# Substitutions at the interface of a minibinder and an HNH domain-containing protein

The target is an HNH domain-containing protein: MTFRNKKLLDIARGQACVMCGNQDDTVVAAHSNLLEHGKGRGLKAHDGMHAWLCYVCHTEYDQGNKMDKAERREYILTAICKTYMELWNKELIGVK

The starting design is a 90-residue minibinder: YDKISKTIKEAIEQYKKLKEADKKMEGGEIDEEEKKEVQKVMIESIKIILKIEDIIKSIKDKEEKKEVRKLRIKLKILLLRLIIAWLAAV

Predicted structure:
């Protein structure tokens, strides 16, 4: 079953892009496009496999041509890691 | 130098810790203290992954760089799988 958590995704509003540092109103919870993260036909990856990306970084990841497949994979994996570091550092997720 | 070798050693040890945490999560119901331990392991894993990102540019030997890239991706894959399991448990 694909993991879905709207509350987790909504946290991205107002946060800084983890890849460029931009903190503007374009930052969203950008889903991974990787099949191993649950991406399918008409189906987004697990909600846990997201990163806080601004419009520019998100567009380059989704539609850009600057990165090959391997580079794109490493890019999104790093972005997800940085997002979880921020989530935990800010205590936005965790165990009480 | 010494920084590169130290980081690689830390990454190898952290991968073992991630595998242990993954096995613990796979074993079923875990209590709140175990969930906190897994969270701590995941946080430390991200710190090490980011250290690898810093040092990998400095590795000149092609074969060593290739092996460090493999370790980096192994860490990331296992970590992210564990994150999904952990999110479902909390």
């Amino acid at each position: 079953m694909t993991f879905r958590n709207k509350k987790l995704l909504d946290i991205a509003r107002g946060q800084a892009c983890v890849m460029c540092g931009n903190q503007d109103d374009t930052v969203v919870a950008a889903h991974s496009n990787l099949l191993e993260h649950g991406k399918g036909r008409g189906l987004k990856a697990h909600d846990g496999m997201h990163a806080w990306l601004c419009y520019v970084c998100h567009t380059e990841y989704d539609q850009g041509n600057k990165m090959d497949k391997a580079e794109r994979r490493e890019y999104i994996l790093t972005a997800i890691c940085k997002t979880y570091m921020e989530l935990w550092n800010k205590e936005l997720i965790g165990v009480k | 130098y010494d920084k590169i070798s130290k980081t690689i050693k830390e990454a190898i040890e952290q991968y073992k810790k991630l595998k242990e945490a993954d096995k613990k999560m796979e074993g079923g119901e875990i209590d709140e203290e175990e969930k906190k331990e897994v969270q701590k392991v995941m946080i430390e894993s991200i710190k090490i992954i980011l250290k690898i990102e810093d040092i990998i540019k400095s590795i000149k030997d092609k074969e060593e760089k290739k092996e460090v890239r493999k370790l980096r991706i192994k860490l990331k894959i296992l970590l992210l799988r564990l994150i999904i399991a952990w999110l479902a448990a909390v």

All structures and binding effects described here are computed, and would need experiments to confirm them.

## 1. Val90Met

Grafting Val90Met onto the starting design leaves its predicted grip on the target about the same. Val90, in the binder's terminal loop, only grazes target Val95, whereas the longer methionine rests against target Gly94. The new contact brings no clear benefit, perhaps because a chain end is too mobile to exploit it. The starting design remains the current lead.

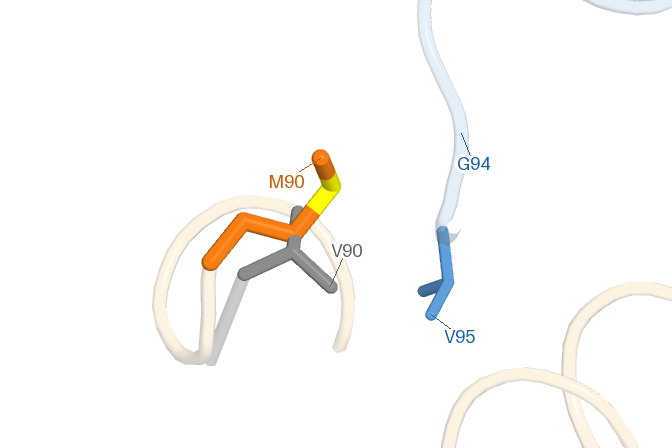
Val90Met beside target Gly94 and Val95, with the old side chain in gray, the new one in orange and target residues in blue. Dashes in these pictures mark polar contacts in a single prediction; some don't hold up in repeat predictions, and the text doesn't count them.

## 2. Met42Gln and Ile84Val

Once Met42Gln and Ile84Val are made, the modelled interaction is undermined. In binder helix 2, glutamine still lies against target Trp88, but offers the ring a more polar partner than methionine. In helix 3, Val84 keeps target His46 and Met49 and exchanges Gly48 for Phe3. Binder Ile43 and Lys47 also lose target Met85. Both substitutions reduce hydrophobic surface, so either could be responsible.

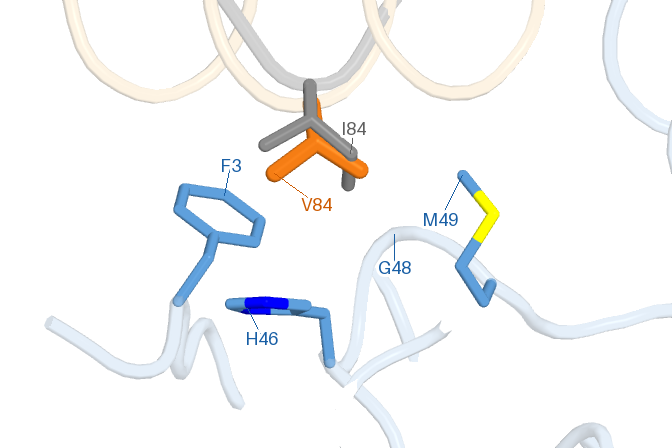
Ile84Val with target Phe3, His46, Gly48 and Met49.

## 3. Arg72Tyr and Ile84Phe

Relative to the current lead, Arg72Tyr with Ile84Phe weakens the predicted association. Tyrosine cannot reproduce the arginine's salt bridge to target Glu74. Binder Arg69 picks up that role, but binder Lys76 loses its own bridge to Glu74 and its hydrogen bond to target Thr78. Meanwhile, Phe84 reaches target Phe3 while leaving Gly48 and Met49. The cost may lie in the rearranged polar network, the altered packing or both.

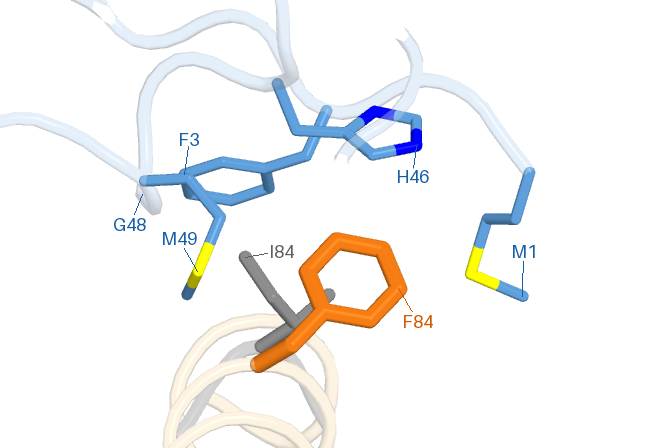
Ile84Phe with target Met1, Phe3, His46, Gly48 and Met49.

## 4. Leu79Lys

Introducing Leu79Lys into the current lead greatly loosens its computed grip. Either side chain at this helix 3 position only brushes target Cys81, so direct contacts do not explain so large an effect. Farther away, binder Glu32 loses target Val95 and binder Leu87 loses target Leu8. One possibility is that the leucine supports the binder's own helical packing, where a charge would be hard to accommodate.

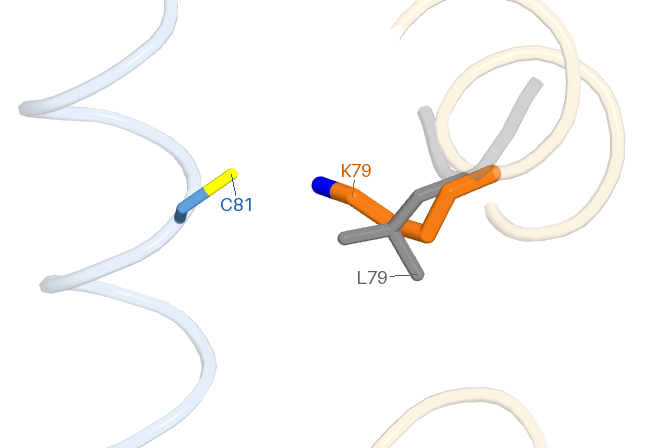
Leu79Lys near target Cys81.

## 5. Lys35Tyr and Glu53Asp

With Lys35Tyr and Glu53Asp in place, the predicted interaction is essentially preserved. Both sit in helix 2. Tyrosine meets target Val95 as the lysine does, and the shorter aspartate withdraws a negative charge from the vicinity of target Glu74. Any relief of repulsion may be offset elsewhere, since binder Glu32 and Trp86 lose target Val95 and binder Ile43 loses target Met85. Neither substitution is kept.

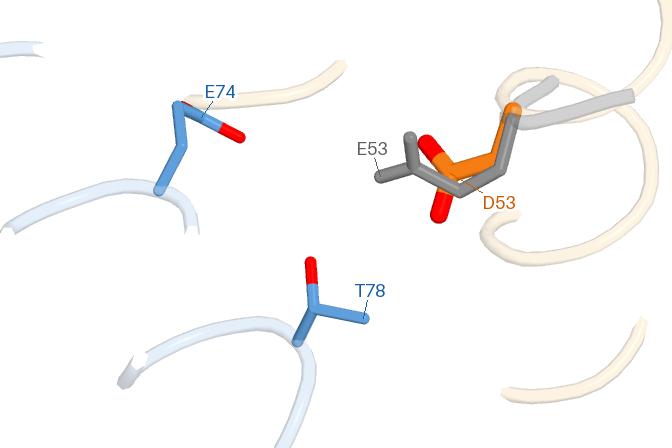
Glu53Asp with target Glu74 and Thr78.

## 6. Glu32Leu and Met42Val

Compared with the current lead, Glu32Leu plus Met42Val scarcely alters the modelled association. Both helix 2 positions keep their target partners, Val95 for Leu32 and Trp88 for Val42. Packing shifts around them: binder Ile49 gains target Cys81, for example, while binder Ile83 loses target Trp88. The gains and losses appear to balance, and the starting design stays in the lead.

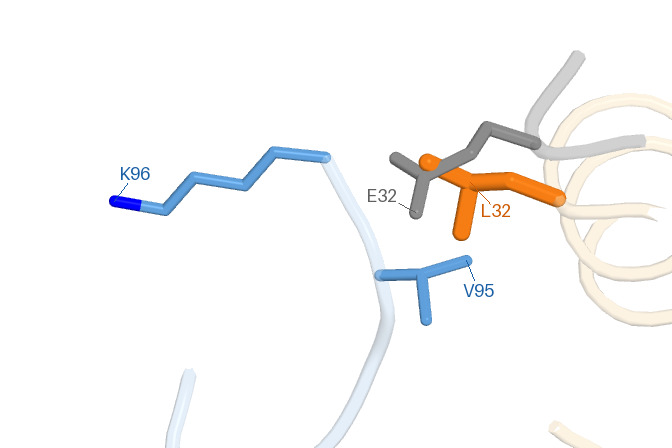
Glu32Leu beside target Val95 and Lys96.

## 7. Ile84Tyr

Placing Ile84Tyr on the current lead loosens its predicted hold. The isoleucine lies across target His46, Gly48 and Met49, of which the tyrosine retains only His46. As with phenylalanine in variant 3, contact with Met49 disappears, suggesting that a flat, bulky ring fits this patch less well than a branched aliphatic chain.

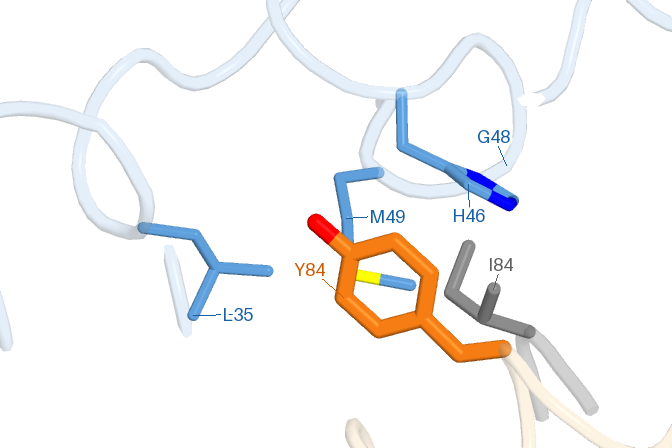
Ile84Tyr with target Leu35, His46, Gly48 and Met49.

## 8. Glu32Lys and Ile46Leu

Once Glu32Lys and Ile46Leu are made, the computed interaction is strengthened, and this variant becomes the current lead. Lys32 stays against target Val95, with its charge reversed near the target's C-terminus. Leu46 occupies the same site as the isoleucine, among Cys81, Tyr84, Met85 and Trp88 of a target helix.

Around them, binder Gln39, Leu50 and Lys76 gain target Gly94, Met85 and Cys81, respectively, while binder Ile43 loses Met85 and Ile84 loses Gly48. Leucine's different branching may let the helices settle together better, but its contribution cannot be separated from that of the lysine.

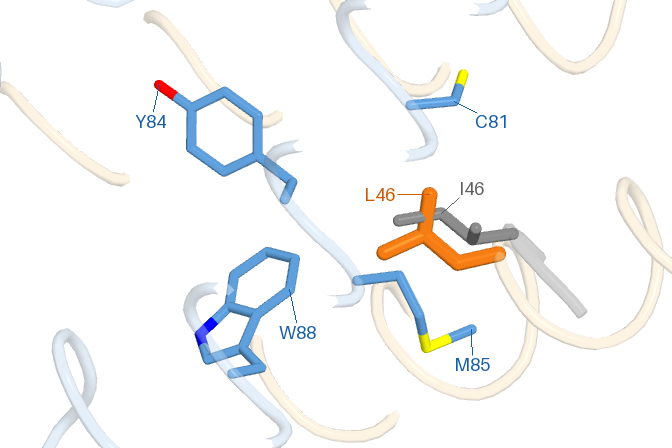
Ile46Leu among target Cys81, Tyr84, Met85 and Trp88.

## 9. Ile84Val

Relative to the new lead, Ile84Val alone weakens the predicted association. Valine still touches target His46 and Met49, but neighbouring binder Ile83 loses Met49, and a new contact between binder Ala88 and target Phe3 does not compensate. Valine is just one carbon smaller than isoleucine, so this patch seems sensitive to how completely it is filled.

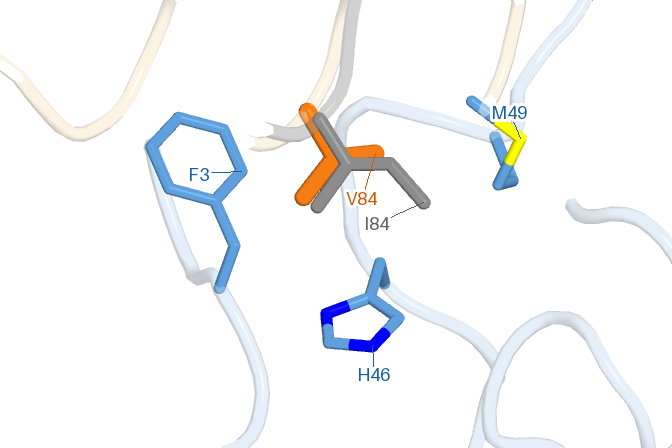
Ile84Val with target Phe3, His46 and Met49.

## 10. Trp86Asn

Grafting Trp86Asn onto the current lead sharply loosens its expected grip. Trp86, near the end of helix 3, spans target Trp88, Gly94 and Val95. With asparagine there, the binder cannot be placed reliably on the target, so no new contacts can be described. A small amide presumably cannot replace the broad nonpolar face of the indole.

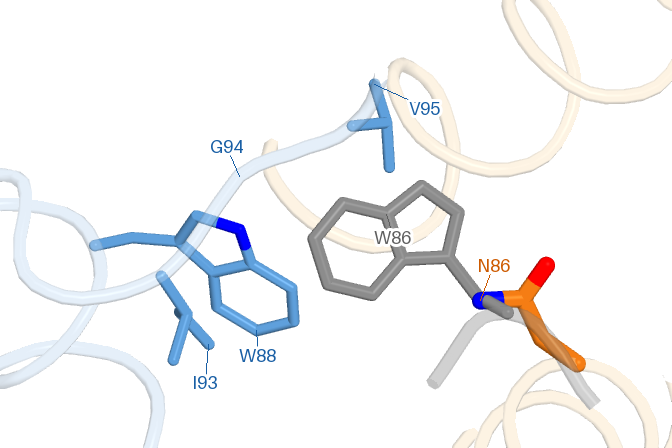
Trp86Asn with target Trp88, Ile93, Gly94 and Val95.

## 11. Gln39Glu

With Gln39Glu made, the modelled interaction is stronger, and the substitution is carried forward. The glutamine in helix 2 already lies against target Trp88 and Gly94 and hydrogen-bonds to the Val95 backbone. Glutamate keeps all of this and adds a hydrogen bond to Trp88. A carboxylate is a good acceptor for the indole NH and needs almost no extra room, which plausibly outweighs the loss of a hydrogen bond from binder Lys36 to the backbone of target Lys96.

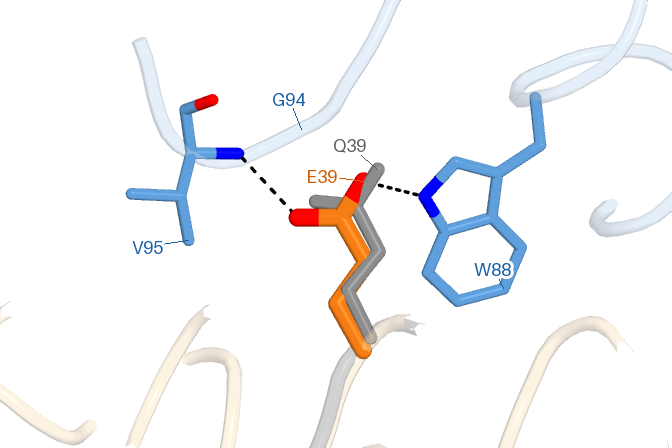
Gln39Glu beside target Trp88, Gly94 and Val95.

## 12. Glu39Met and Leu87Ala

Against the current lead, Glu39Met with Leu87Ala greatly weakens the predicted association. The modelled complex is too uncertain to read, so any explanation rests on what is removed. Methionine cannot reproduce the glutamate's hydrogen bonds to target Trp88 and Val95, and alanine is probably too short to replace the leucine against target Phe3, Leu8 and Tyr84. Either loss could dominate.

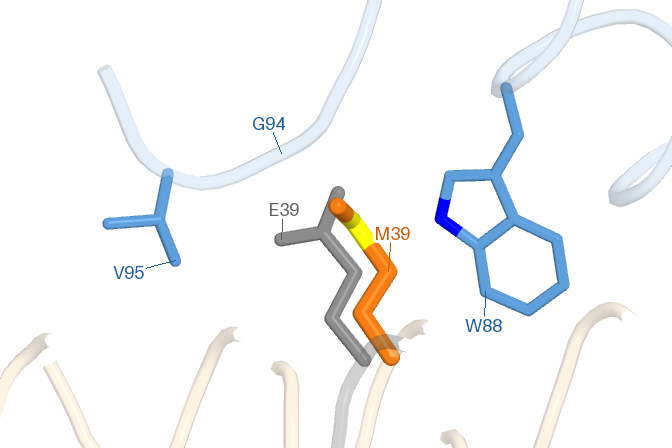
Glu39Met with target Trp88, Gly94 and Val95.

## 13. Ile84Thr

Introducing Ile84Thr loosens the current lead's computed hold. Threonine keeps the contacts with target His46 and Met49, so a change of partners is not the explanation. It shares isoleucine's beta branching but is smaller and carries a hydroxyl, which suggests that nonpolar bulk matters here.

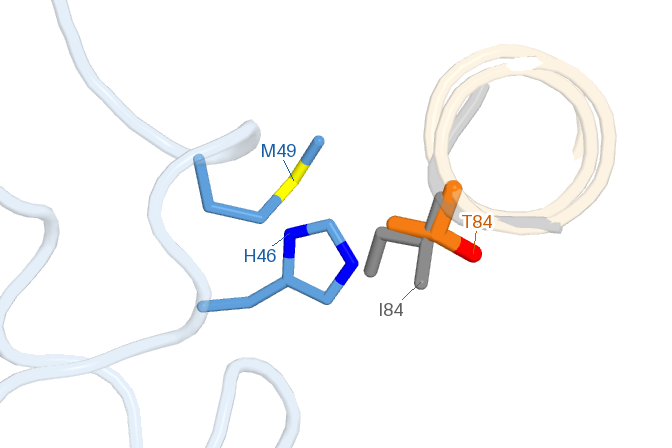
Ile84Thr against target His46 and Met49.

## 14. Glu53Met and Ile84Lys

Once Glu53Met and Ile84Lys are made, the predicted interaction is undermined. Locally, both look reasonable. Met53 removes the like-charge pairing with target Glu74 and rests on Thr78, while Lys84 keeps target His46 and Met49 and adds a hydrogen bond to the backbone of target Glu36. Binder Ile73, however, loses target Leu77. A penalty for partly burying the lysine would fit the other results at position 84, although this pair does not isolate it.

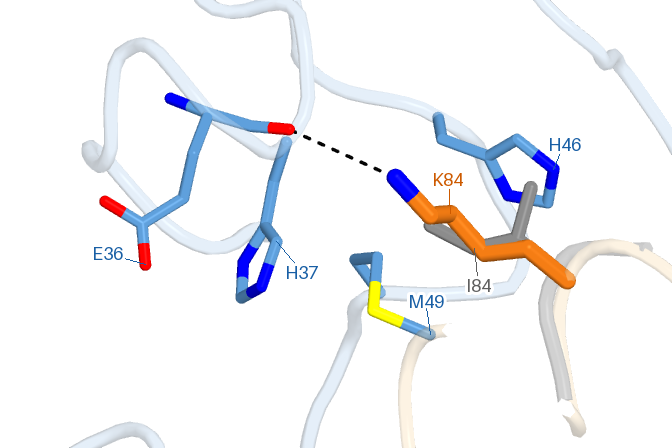
Ile84Lys with target Glu36, His37, His46 and Met49.

## 15. Leu87Met

Relative to the current lead, Leu87Met weakens the modelled association. At this end of helix 3, methionine preserves the contacts with target Phe3 and Leu8 but lets go of target Tyr84, while binder Ile84 regains target Gly48. Both side chains are hydrophobic, so the preference probably reflects leucine's compact, branched shape and lower flexibility.

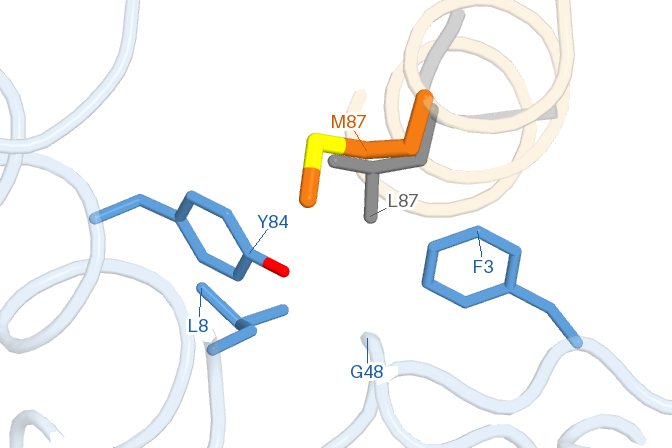
Leu87Met among target Phe3, Leu8, Gly48 and Tyr84.

## 16. Ile84Val and Trp86Phe

Grafting Ile84Val and Trp86Phe onto the current lead loosens its predicted grip severely. Phenylalanine retains target Val95 but no longer reaches Trp88 or Gly94, and Val84 shifts from target His46 toward Phe3 and Gly48. Valine alone is less damaging in variant 9, albeit on an earlier lead. The smaller ring at position 86 therefore probably adds to the loss, implying that aromatic character alone is insufficient.

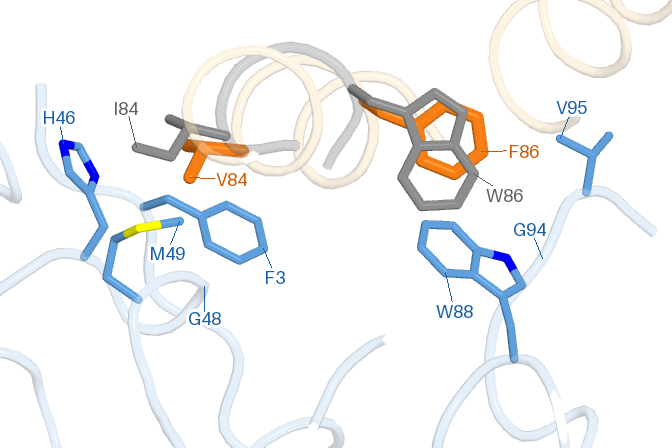
Ile84Val and Trp86Phe with target Phe3, His46, Gly48, Met49, Trp88, Gly94 and Val95.

## 17. Ile77Lys

With Ile77Lys in place, the computed interaction stays about as it is in the current lead. The isoleucine in helix 3 leans on target Arg73, and lysine replaces that contact with a close approach of positive charges. Solvent exposure and side-chain flexibility may soften the repulsion. The substitution is not retained.

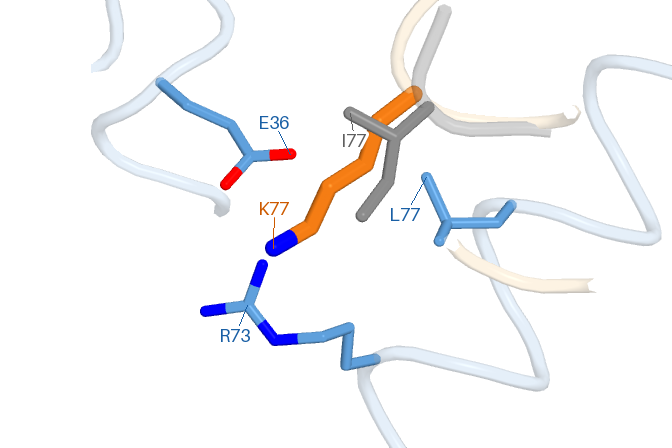
Ile77Lys near target Glu36, Arg73 and Leu77.

## 18. Arg72Asn and Ala88Met

Compared with the current lead, Arg72Asn with Ala88Met strengthens the predicted association, and both are carried forward. Ala88 hardly reaches target Phe3, whereas methionine lies against both Phe3 and Met1, extending the hydrophobic face of helix 3.

Asn72 gives up the salt bridge to target Glu74 and makes no persistent contact. Binder Arg69 forms a bridge to Glu74 instead, and binder Ile73 moves from target Leu77 to Glu74. The added packing may supply the gain while Arg69 covers the loss, but neither substitution is tested alone.

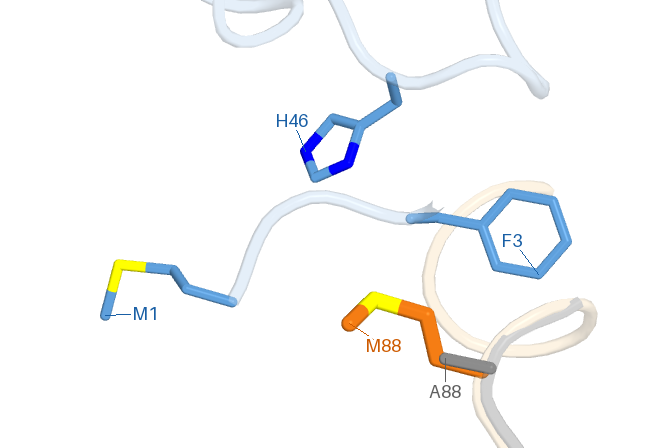
Ala88Met with target Met1, Phe3 and His46.

## 19. Glu39Asn and Leu80Trp

Adding Glu39Asn and Leu80Trp to the current lead greatly loosens its modelled grip. The shorter Asn39 still touches target Trp88, but loses Gly94 and the hydrogen bonds to Trp88 and the Val95 backbone. Leu80 nestles among target Met49, Leu77 and Ile80; tryptophan keeps Met49 but turns toward target Glu36 and His37, as though too large for the site. Binder Lys76, Ile77 and Ile83 also lose contacts. Both substitutions may contribute, and neither is kept.

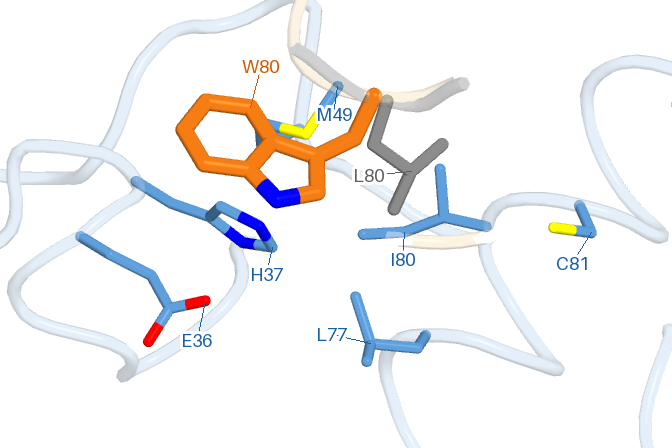
Leu80Trp with target Glu36, His37, Met49, Leu77, Ile80 and Cys81.

## What the target wants from a binder

The best design is variant 18, which carries Glu32Lys, Gln39Glu, Ile46Leu, Arg72Asn and Ala88Met and is predicted to bind far better than the starting design.

Its sequence is: YDKISKTIKEAIEQYKKLKEADKKMEGGEIDKEEKKEVEKVMIESLKIILKIEDIIKSIKDKEEKKEVRKLNIKLKILLLRLIIAWLMAV

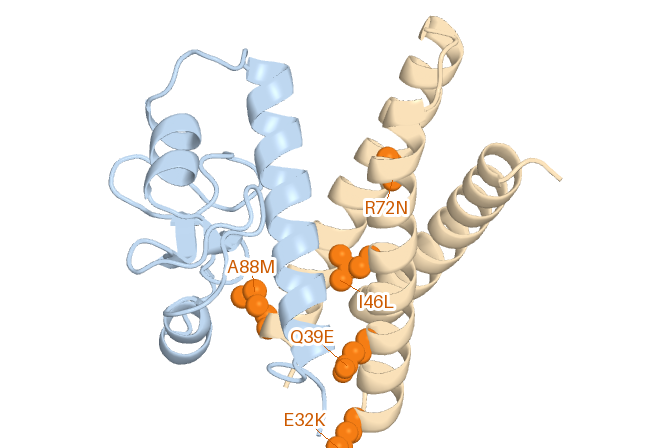
The whole final complex, with the target in pale blue, the binder in pale orange and side chains that differ from the start as orange spheres.

The predictions favor a largely hydrophobic face, built from binder helices 2 and 3, that closes around target Trp88 and the adjoining Gly94 and Val95. The clearest preferences there are tryptophan at binder position 86, for its broad surface, and glutamate at 39, for its hydrogen bonds. Leucine at 46 against the target helix and lysine at 32 by the target's C-terminus are favored as a pair.

Toward target Phe3, His46 and Met49, the models favor closely fitted aliphatic side chains: isoleucine at binder position 84, leucine at 87 and, on evidence from paired substitutions, leucine at 80 and methionine at 88. Target Glu74 is met by positive charge from binder Arg69 and Lys76, with Arg72 apparently dispensable.

The predictions argue against shrinking Trp86, charging position 79, or giving position 84 a smaller, polar or aromatic side chain. Removing the hydrogen bonds at 39 and enlarging 80 also look unfavorable, though both are tested only in combination. Binder positions 35, 53, 77 and 90 appear more forgiving, tolerating some changes with little predicted gain or loss.